Picture a single arginine on a strand of the target, with a phenylalanine two positions along the same strand. Around this pair, acidic side chains sit among other arginines, so a binder coming in here meets greasy surface, positive charge and negative charge within a very small area.

The target is a SUKH-3 domain containing protein from Pseudonocardiaceae, and the binder is a small helical protein. Every structure and every outcome here is computed, not measured, and the predicted effects on binding may be wrong.

The target sequence: MTGFSAEVEHVLRSSGWEPGRQVDSAAWRDALEADGLVHMHEAADRFLAEFGGLRVNLSGGGVSRAQEPFELNPADVESETDRFADWGAHLGMNLFPIGELDRGRYFLGIAESAEIVLVETWVASFGTGDAALEKPILGVAPQVISESS
The starting binder, our first parent sequence: SIDEDKIIKKLKDPKNRKKAKTLVKILKAIAEYALSPEFQALKAKGDPGVGKRLANAYNYSKKQLEDLFISDDPELLYVVERIDDNFDYYIRR

Computed backbone of the complex, before any changes:
């Protein structure tokens, strides 16, 4: 049983997802952990096993922000492990990169708690679980939780 | 475009070239968004945070790119000025 709304489930299935999807996350773990700055914790591993590799192509007005395309591919974020480690230290969170939003304007990360975040020169939260993944699909703005001044 | 590829090739370290590609991608995405109807509508609403966050993200990535070239070879500082001119052109439009 999925926790996704029918609209979100339709988008995910159109992008290549189905219930029970399992992909191998080992190559992402090896690549992203190579510099010792981030660790693929259990929440990251579970998320990427189910959703890793999906490319979600969207546009539209959204609920509270524009719907923007995103890709759940840690390989796109290999050069930014220092950014995630620095934010993780600042926030007291164990963050792992999981992709990019709006063709690279933002990075996506996941905390050990399964909280999904946007990472830039600020960090914003979509919350946890399936509900968090629904928000970028529906165009729901995340909540800014920290900014560099 | 083609000038960006030539500029990135001046970096000797493959890790630095990969980082530079990411930073250029970010700067291009910011420039494109700055011209978008979505951003112009947000600006018209007068939300002071949206412009500040976009400018901060731009300046951060530009600073990182500049630092990357200088750390690779201090004589490459002139290269960053050419990259900056290209992105200033897009943003000022």
């Amino acid at each position: 049983m999925t926790g996704f709304s029918a609209e979100v489930e339709h988008v995910l299935r159109s992008s290549g997802w189905e219930p029970g999807r399992q992909v191998d996350s080992a190559a992402w773990r090896d690549a992203l952990e190579a510099d010792g700055l981030v660790h693929m914790h259990e929440a990251a591993d579970r998320f990427l096993a189910e959703f890793g590799g999906l490319r979600v192509n969207l546009s539209g007005g959204g609920v509270s922000r524009a719907q923007e395309p995103f890709e759940l591919n840690p390989a796109d974020v290999e050069s930014e492990t220092d950014r995630f480690a620095d934010w993780g230290a600042h926030l007291g969170m164990n963050l792992f990169p999981i992709g990019e939003l709006d063709r690279g304007r933002y990075f996506l990360g996941i905390a050990e708690s399964a909280e999904i975040v946007l990472v830039e020169t600020w960090v914003a939260s979509f919350g946890t679980g399936d509900a968090a993944l629904e928000k970028p699909i529906l165009g729901v703005a995340p909540q800014v939780i920290s900014e560099s001044s | 475009s083609i000038d960006e590829d030539k500029i990135i090739k001046k970096l000797k370290d493959p890790k630095n070239r990969k980082k530079a590609k990411t930073l250029v991608k970010i700067l291009k995405a910011i420039a494109e968004y700055a011209l978008s109807p979505e951003f112009q509508a947000l600006k018209a609403k007068g939300d002071p945070g949206v412009g500040k966050r976009l400018a901060n993200a731009y300046n951060y990535s530009k600073k990182q790119l500049e630092d990357l070239f200088i750390s690779d070879d201090p004589e490459l500082l002139y290269v960053v000025e050419r990259i900056d001119d290209n992105f200033d052109y897009y943003i000022r439009r």

That arginine is target Arg105, and the phenylalanine is target Phe107. Binder helix 2 does most of the work. Its Ala29, Ile30 and Tyr33 lie against target Arg105, and Ile26 lies against target Phe107. Toward one end, binder Lys18, Lys19 and Lys25 form salt bridges with target acids, and Thr22 hydrogen-bonds to target Ser79. Helix 4 adds Arg53, which contacts target Trp122 and pairs with target Glu147, along with Asn56 and Tyr60 near target Thr121.

Trial 1 is p.Ala29Glu, in the middle of helix 2. Binding-wise, the p.Ala29Glu variant is predicted to be impaired. In the parent sequence, the small alanine rests against target Arg105. On paper, a glutamate could pair with that arginine, but the model never settles on a placement it trusts, so there are no reliable new contacts to read and they can't explain the result. The parent sequence stays as it is.

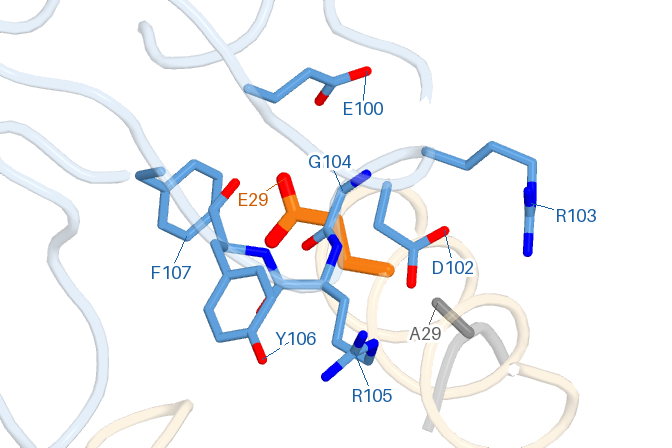
Binder p.Ala29Glu, laid onto the earlier design's pose, near target Arg103, Arg105 and Phe107; the old side chain is gray, the new one orange and the target's residues blue. Here and below, any dashes link polar atoms that lie close in one sampled model; the text counts only contacts that most of the models share.

Trial 2 moves one residue along, to p.Ile30Gln. For the p.Ile30Gln variant, predicted affinity for the target rises relative to the parent sequence. Isoleucine only offers greasy contact with target Arg105. Glutamine keeps that contact and adds a hydrogen bond to target Glu120, in a nearby loop. A likely reason is polarity: an amide can satisfy a charged neighbor in a way a hydrocarbon can't. Gln30 joins the parent sequence.

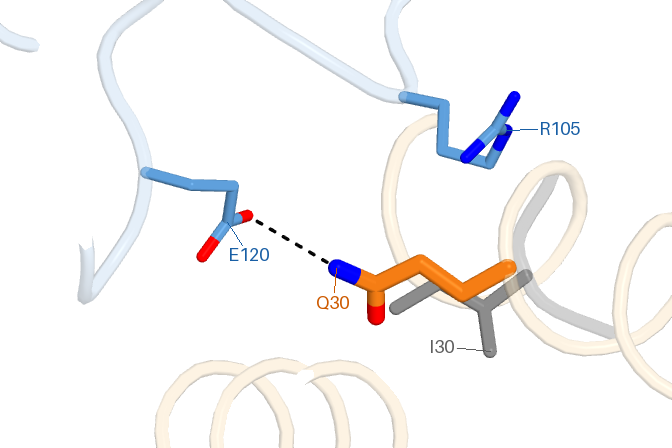
Binder p.Ile30Gln beside target Arg105 and Glu120.

Trial 3 goes to helix 5, with p.Val79Tyr. The predicted binding outlook for p.Val79Tyr is likely neutral. Neither the valine nor the tyrosine holds a steady contact with the target, so a level result is no surprise. The modelled hydrogen bond from binder Gln30 to target Glu120 does disappear, which suggests that this bond is not a firm fixture. Val79 stays in the parent sequence.

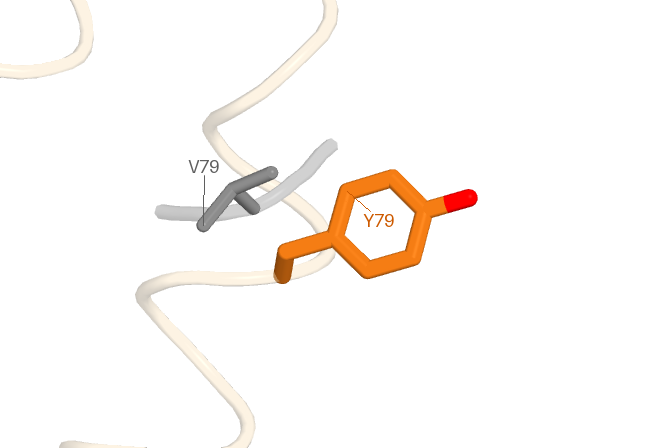
Binder p.Val79Tyr on helix 5, with no target residue close enough to be drawn.

Trial 4 is p.Thr22Ser, back on helix 2. According to the prediction, p.Thr22Ser makes the binder worse at holding the target. Threonine hydrogen-bonds to target Ser79 and rests against target Glu80. Serine keeps the hydroxyl and loses only a methyl group, yet the model no longer gives a placement it can stand behind. The missing methyl may cost some packing, though without a dependable pose that is a guess. Thr22 stays.

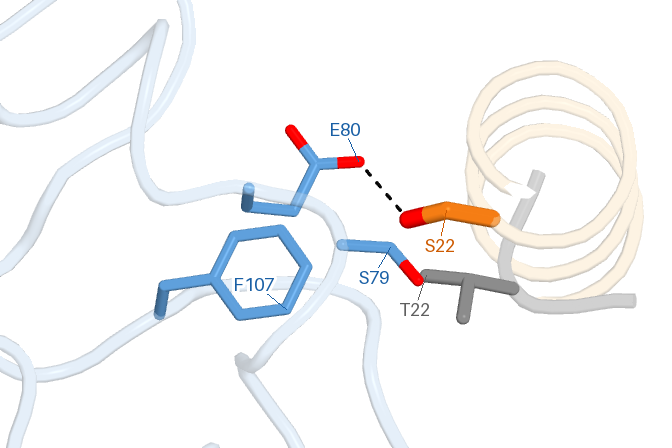
Binder p.Thr22Ser near target Ser79, Glu80 and Phe107.

Trial 5 is p.Gly46Asn, on helix 3. Judged against the parent sequence, p.Gly46Asn is predicted to confer diminished binding to the target. Glycine 46 has no steady contact with the target, and the variant's placement is too uncertain to interpret. Nothing at the interface explains the drop, so we leave it unexplained. Gly46 stays.

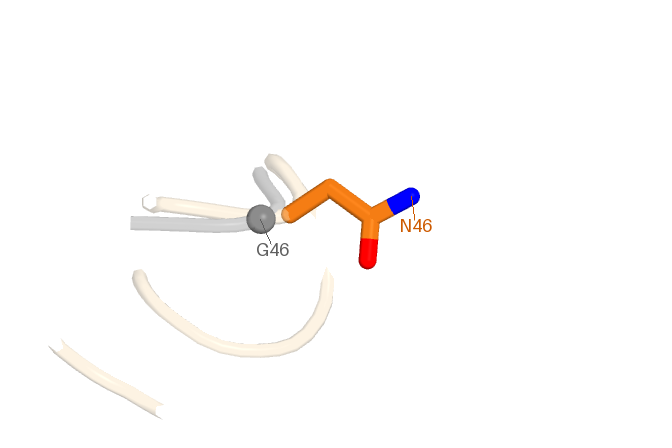
Binder p.Gly46Asn on helix 3, laid onto the earlier design's pose, with no target residue close enough to be drawn.

Trial 6 is p.Ile26Lys, right opposite target Phe107. Binding-wise, the p.Ile26Lys variant is predicted to be greatly improved. Isoleucine rests on the phenylalanine and does little else. Lysine still lies against target Phe107, touches target Gly104, hydrogen-bonds to the backbone of target Gly104 and Arg105, and forms a salt bridge with target Glu120. The likely reason is that a long, positively charged chain can cover the ring and still answer the acid. Nearby, binder Thr22 now reaches target Phe107, while Lys25 and Ala29 reach target Arg103. The modelled links from Lys19 to target Asp82 and from Gln30 to target Glu120 are lost, but the predicted gain is large all the same. Lys26 enters the parent sequence.

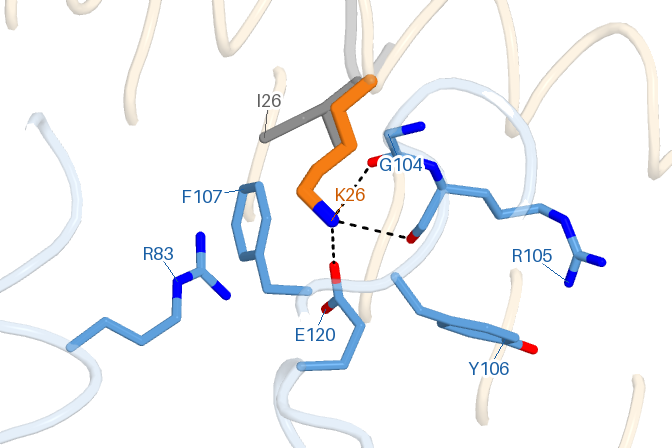
Binder p.Ile26Lys among target Gly104, Arg105, Phe107 and Glu120.

Trial 7 puts p.Gly46Asn into this new parent sequence. For the p.Gly46Asn variant, predicted affinity for the target relative to the parent sequence stays level. Asparagine 46 again has no steady target contact, though this time the pose is readable. Two light contacts fade elsewhere, Lys26 with target Gly104 and Ala29 with target Arg103. The same swap can evidently be scored differently in a different background, and the contacts don't tell us why. Gly46 stays.

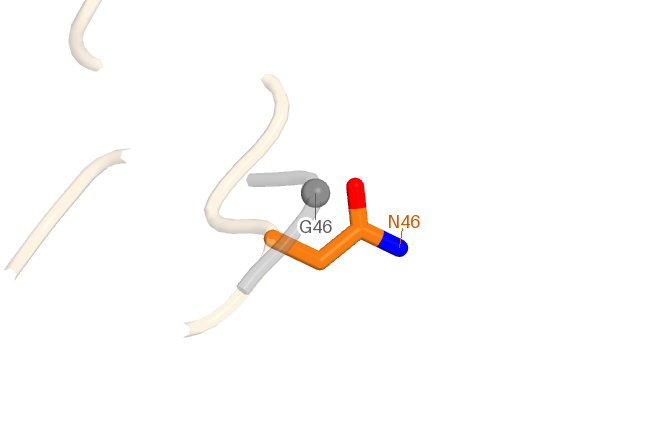
Binder p.Gly46Asn in the updated parent sequence, with no target residue close enough to be drawn.

Trial 8 is p.Ala29Lys. The predicted binding outlook for p.Ala29Lys is likely neutral. Alanine touches target Arg103 and Arg105. Lysine keeps both contacts and adds a salt bridge with target Asp102. Meanwhile, binder Lys26 loses its hydrogen bond to the backbone of target Gly104, and binder Glu32 loses its salt bridge with target Arg103. Perhaps the new charge pairing is simply offset by those losses. Ala29 stays.

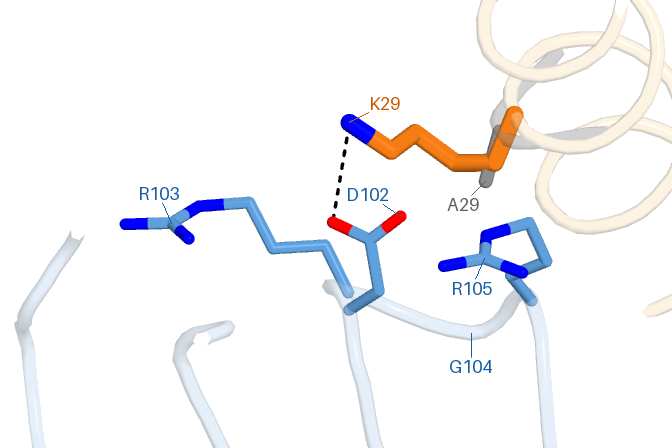
Binder p.Ala29Lys near target Asp102, Arg103 and Arg105.

Trial 9 tries an aromatic at the same place, p.Ala29Tyr. According to the prediction, p.Ala29Tyr makes the binder no better or worse at holding the target. The ring lies against target Arg103 but gives up the alanine's contact with target Arg105. Binder Lys26 shifts its packing from target Gly104 to target Glu120. Extra size seems to rearrange the contacts here without adding much. Ala29 stays.

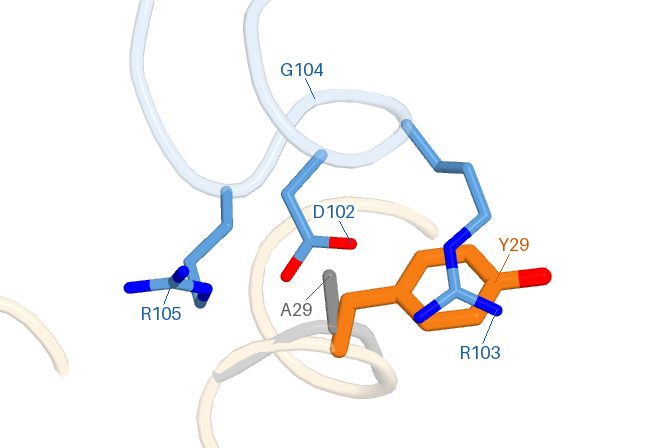
Binder p.Ala29Tyr near target Arg103 and Arg105.

Trial 10 combines three swaps, p.Tyr33Phe/p.Glu38Asn/p.Glu75Lys. Judged against the parent sequence, p.Tyr33Phe/p.Glu38Asn/p.Glu75Lys is predicted to confer improved binding to the target. Phenylalanine 33 loses a hydroxyl but still lies on target Arg105. Asparagine 38 still touches target Ala66, as glutamate did. Residue 75, on helix 5, has no steady contact before or after. Elsewhere, binder Lys26 gains packing on target Glu120, and Arg53 gains packing on target Glu147. Two of the swaps make the binder more positive, which may suit the acidic patches on the target, but the trial can't say which swap matters. All three enter the parent sequence.

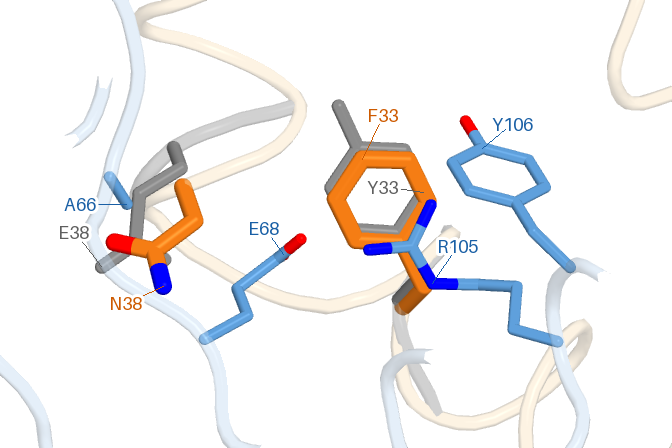
Binder p.Tyr33Phe and p.Glu38Asn, from the three-swap variant, near target Arg105 and Ala66.

Trial 11 is p.Lys18Val/p.Ala29Asp/p.Glu32Ile, all on helix 2. Binding-wise, the p.Lys18Val/p.Ala29Asp/p.Glu32Ile variant is predicted to be impaired. Lysine 18 pairs with target Glu78, whereas valine only rests on target Ser79. Aspartate 29 hardly meets target Arg105, and isoleucine 32 loses the salt bridge with target Arg103. The whole pose shifts, and binder Lys43 picks up new pairings with target Glu68 and Asp102. Losing the charge at position 18 may contribute, but the three swaps can't be separated. The parent sequence is unchanged.

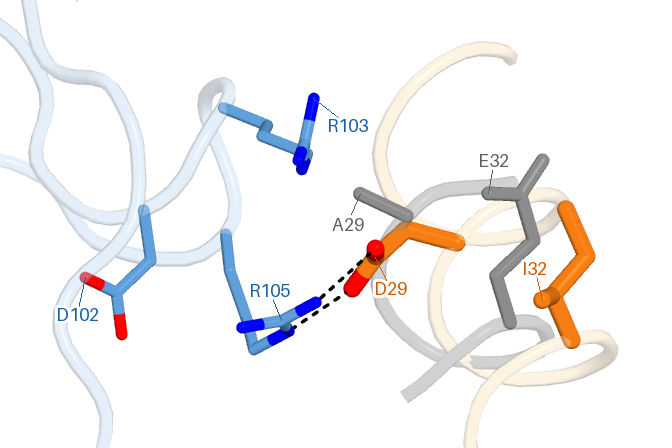
Binder p.Ala29Asp and p.Glu32Ile, from the three-swap variant, near target Asp102, Arg103 and Arg105.

Trial 12 is p.Lys19His/p.Ala29Ser/p.Arg53Ala. For the p.Lys19His/p.Ala29Ser/p.Arg53Ala variant, predicted affinity for the target falls relative to the parent sequence. Histidine 19 trades a salt bridge with target Glu80 for a hydrogen bond. Serine 29 keeps its arginine neighbors and adds a hydrogen bond to the backbone of target Asp102. Alanine 53 only grazes target Trp122 and has no charge to offer target Glu147. That last change is the most visible loss and a plausible contributor, though the trial doesn't isolate it. The parent sequence holds.

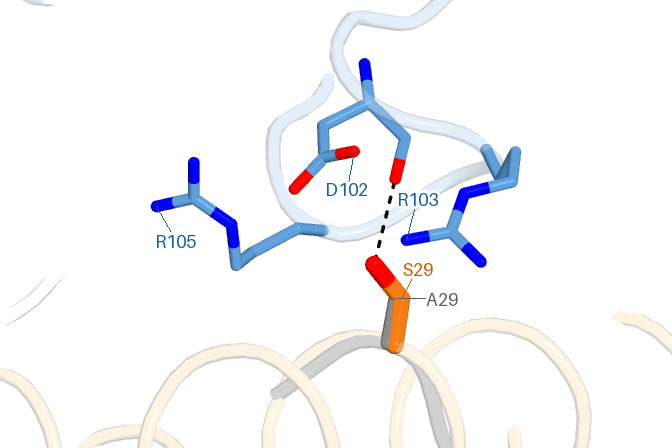
Binder p.Ala29Ser, from the three-swap variant, near target Asp102, Arg103 and Arg105.

Trial 13 returns to the residue facing target Phe107, with p.Lys26Phe. The predicted binding outlook for p.Lys26Phe is strongly negative. Lysine's salt bridge with target Glu120 and its hydrogen bonds to the backbone of target Gly104 and Arg105 are exactly what a phenylalanine side chain can't make. The model finds no trustworthy placement for the variant, so the likeliest reading is lost charge and polarity rather than any visible clash. Lys26 stays.

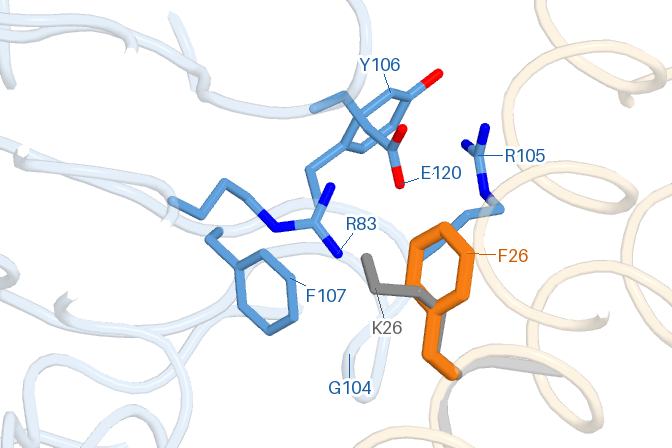
Binder p.Lys26Phe near target Gly104, Arg105, Phe107 and Glu120.

Trial 14 is p.Gln30Tyr. According to the prediction, p.Gln30Tyr makes the binder worse at holding the target. In this parent sequence, glutamine only brushes target Arg105 and Glu120. Tyrosine packs more fully, on target Arg105 and Tyr106, but binder Lys26 loses packing on target Glu120 and Arg53 loses packing on target Glu147. The bulkier ring may gain its own contacts at its neighbors' expense. Gln30 stays.

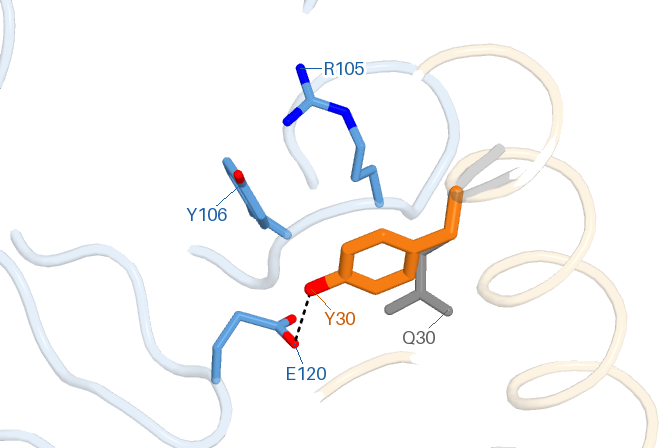
Binder p.Gln30Tyr near target Arg105, Tyr106 and Glu120.

Trial 15 is p.Glu32Val. Judged against the parent sequence, p.Glu32Val is predicted to confer no change in binding to the target. Glutamate pairs with target Arg103, and valine has no steady contact at all. A salt bridge vanishes at no predicted cost, so this one probably contributes little. Glu32 stays.

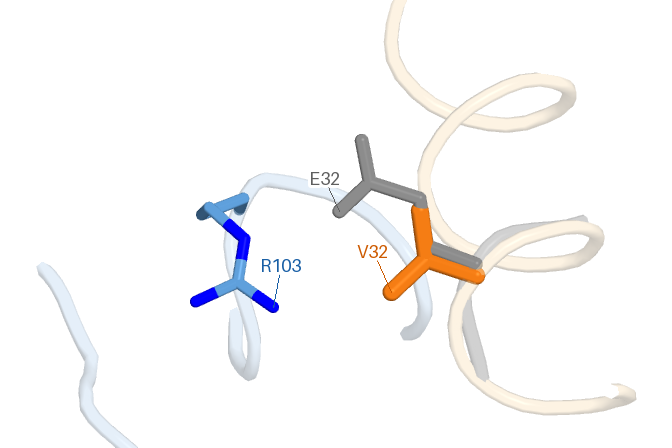
Binder p.Glu32Val near target Arg103.

Trial 16 is p.Lys18Phe/p.Glu32Tyr/p.Arg53Phe. Binding-wise, the p.Lys18Phe/p.Glu32Tyr/p.Arg53Phe variant is predicted to be severely impaired. Each new ring finds something to touch: Phe18 meets target Glu78 and Ser79, Tyr32 meets target Arg103, and Phe53 meets target Arg105. What disappears is the charge pairing with target Glu78, Arg103 and Glu147. Binder Lys26 also loses its hydrogen bond to the backbone of target Gly104. Rings can't replace the lost positive charges at 18 and 53, which may explain much of the drop, although the swaps come as a set. The parent sequence stands.

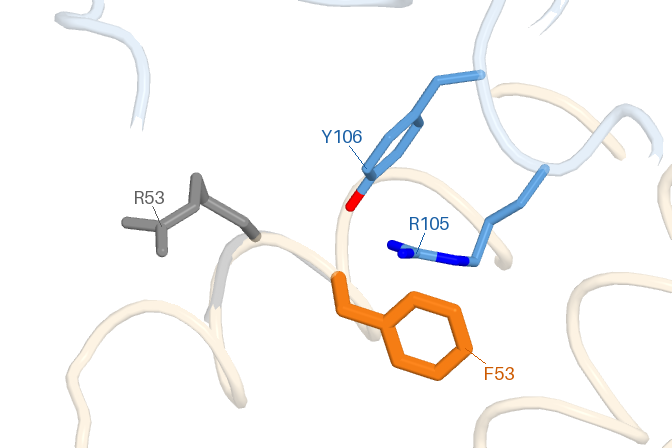
Binder p.Arg53Phe, from the three-swap variant, with the old binder laid onto the new pose, near target Arg105 and Tyr106.

Trial 17 is p.Thr22His. For the p.Thr22His variant, predicted affinity for the target relative to the parent sequence falls. Histidine finds partners of its own, with hydrogen bonds to the backbone of target Asp76 and to target Glu100, and it still lies on target Phe107. But the threonine's bond to target Ser79 is gone, binder Lys19 loses its salt bridge with target Glu80, and Ala29 loses target Arg105. The larger side chain may be disturbing its neighbors. Thr22 stays.

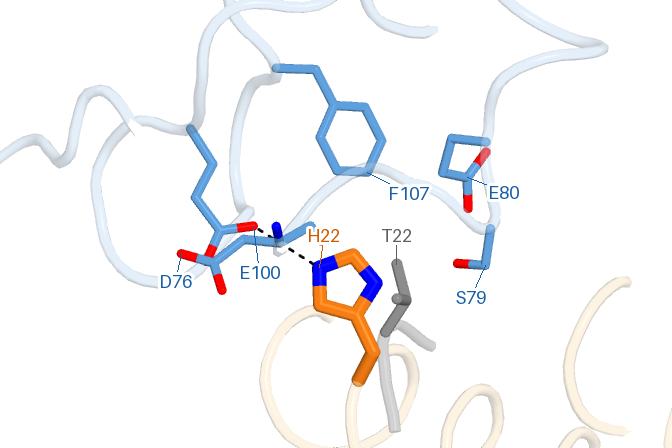
Binder p.Thr22His near target Asp76, Ser79, Glu100 and Phe107.

So the overall best is the parent sequence that comes out of trial 10, carrying p.Ile30Gln, p.Ile26Lys and p.Tyr33Phe/p.Glu38Asn/p.Glu75Lys. It is predicted to bind far better than the starting design, with a confidently modelled interface.

The best design: SIDEDKIIKKLKDPKNRKKAKTLVKKLKAQAEFALSPNFQALKAKGDPGVGKRLANAYNYSKKQLEDLFISDDPKLLYVVERIDDNFDYYIRR

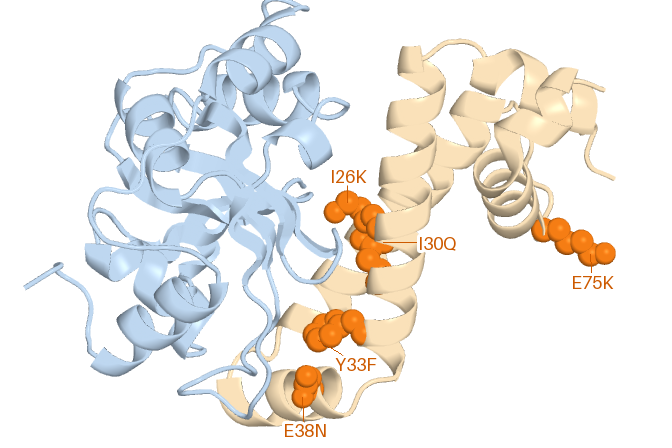
The whole modelled complex, target pale blue and binder pale orange, with the side chains that differ from the start as orange spheres.

What does this target want from a binder? The predictions favor a helix laid along target Arg105 and Phe107, with position 26 at its heart. That position calls for a long, positive side chain that covers target Phe107 and reaches target Glu120; isoleucine and phenylalanine both fare far worse there. Position 22 favors threonine, since neither a slightly smaller serine nor a larger histidine holds up. Position 30 favors glutamine over both isoleucine and tyrosine.

Position 29 tolerates alanine, lysine or tyrosine, while glutamate is predicted to hurt; aspartate and serine are seen only in losing combinations. An aromatic at 33 sits well on target Arg105, but the benefit of phenylalanine over tyrosine is never isolated. Keeping lysine at 18 and arginine at 53, facing target Glu78 and Glu147, looks prudent, though their replacements are only tried in groups. Lysine at 19 has similar, equally tentative support.

Position 32 can lose its charge without predicted harm, and position 79 accepts a tyrosine. Position 46 depends on the background. Above all, the predictions advise against trading well-placed positive charges for greasy or aromatic bulk: a new side chain can touch plenty of target surface and still leave the design predicted to bind less well.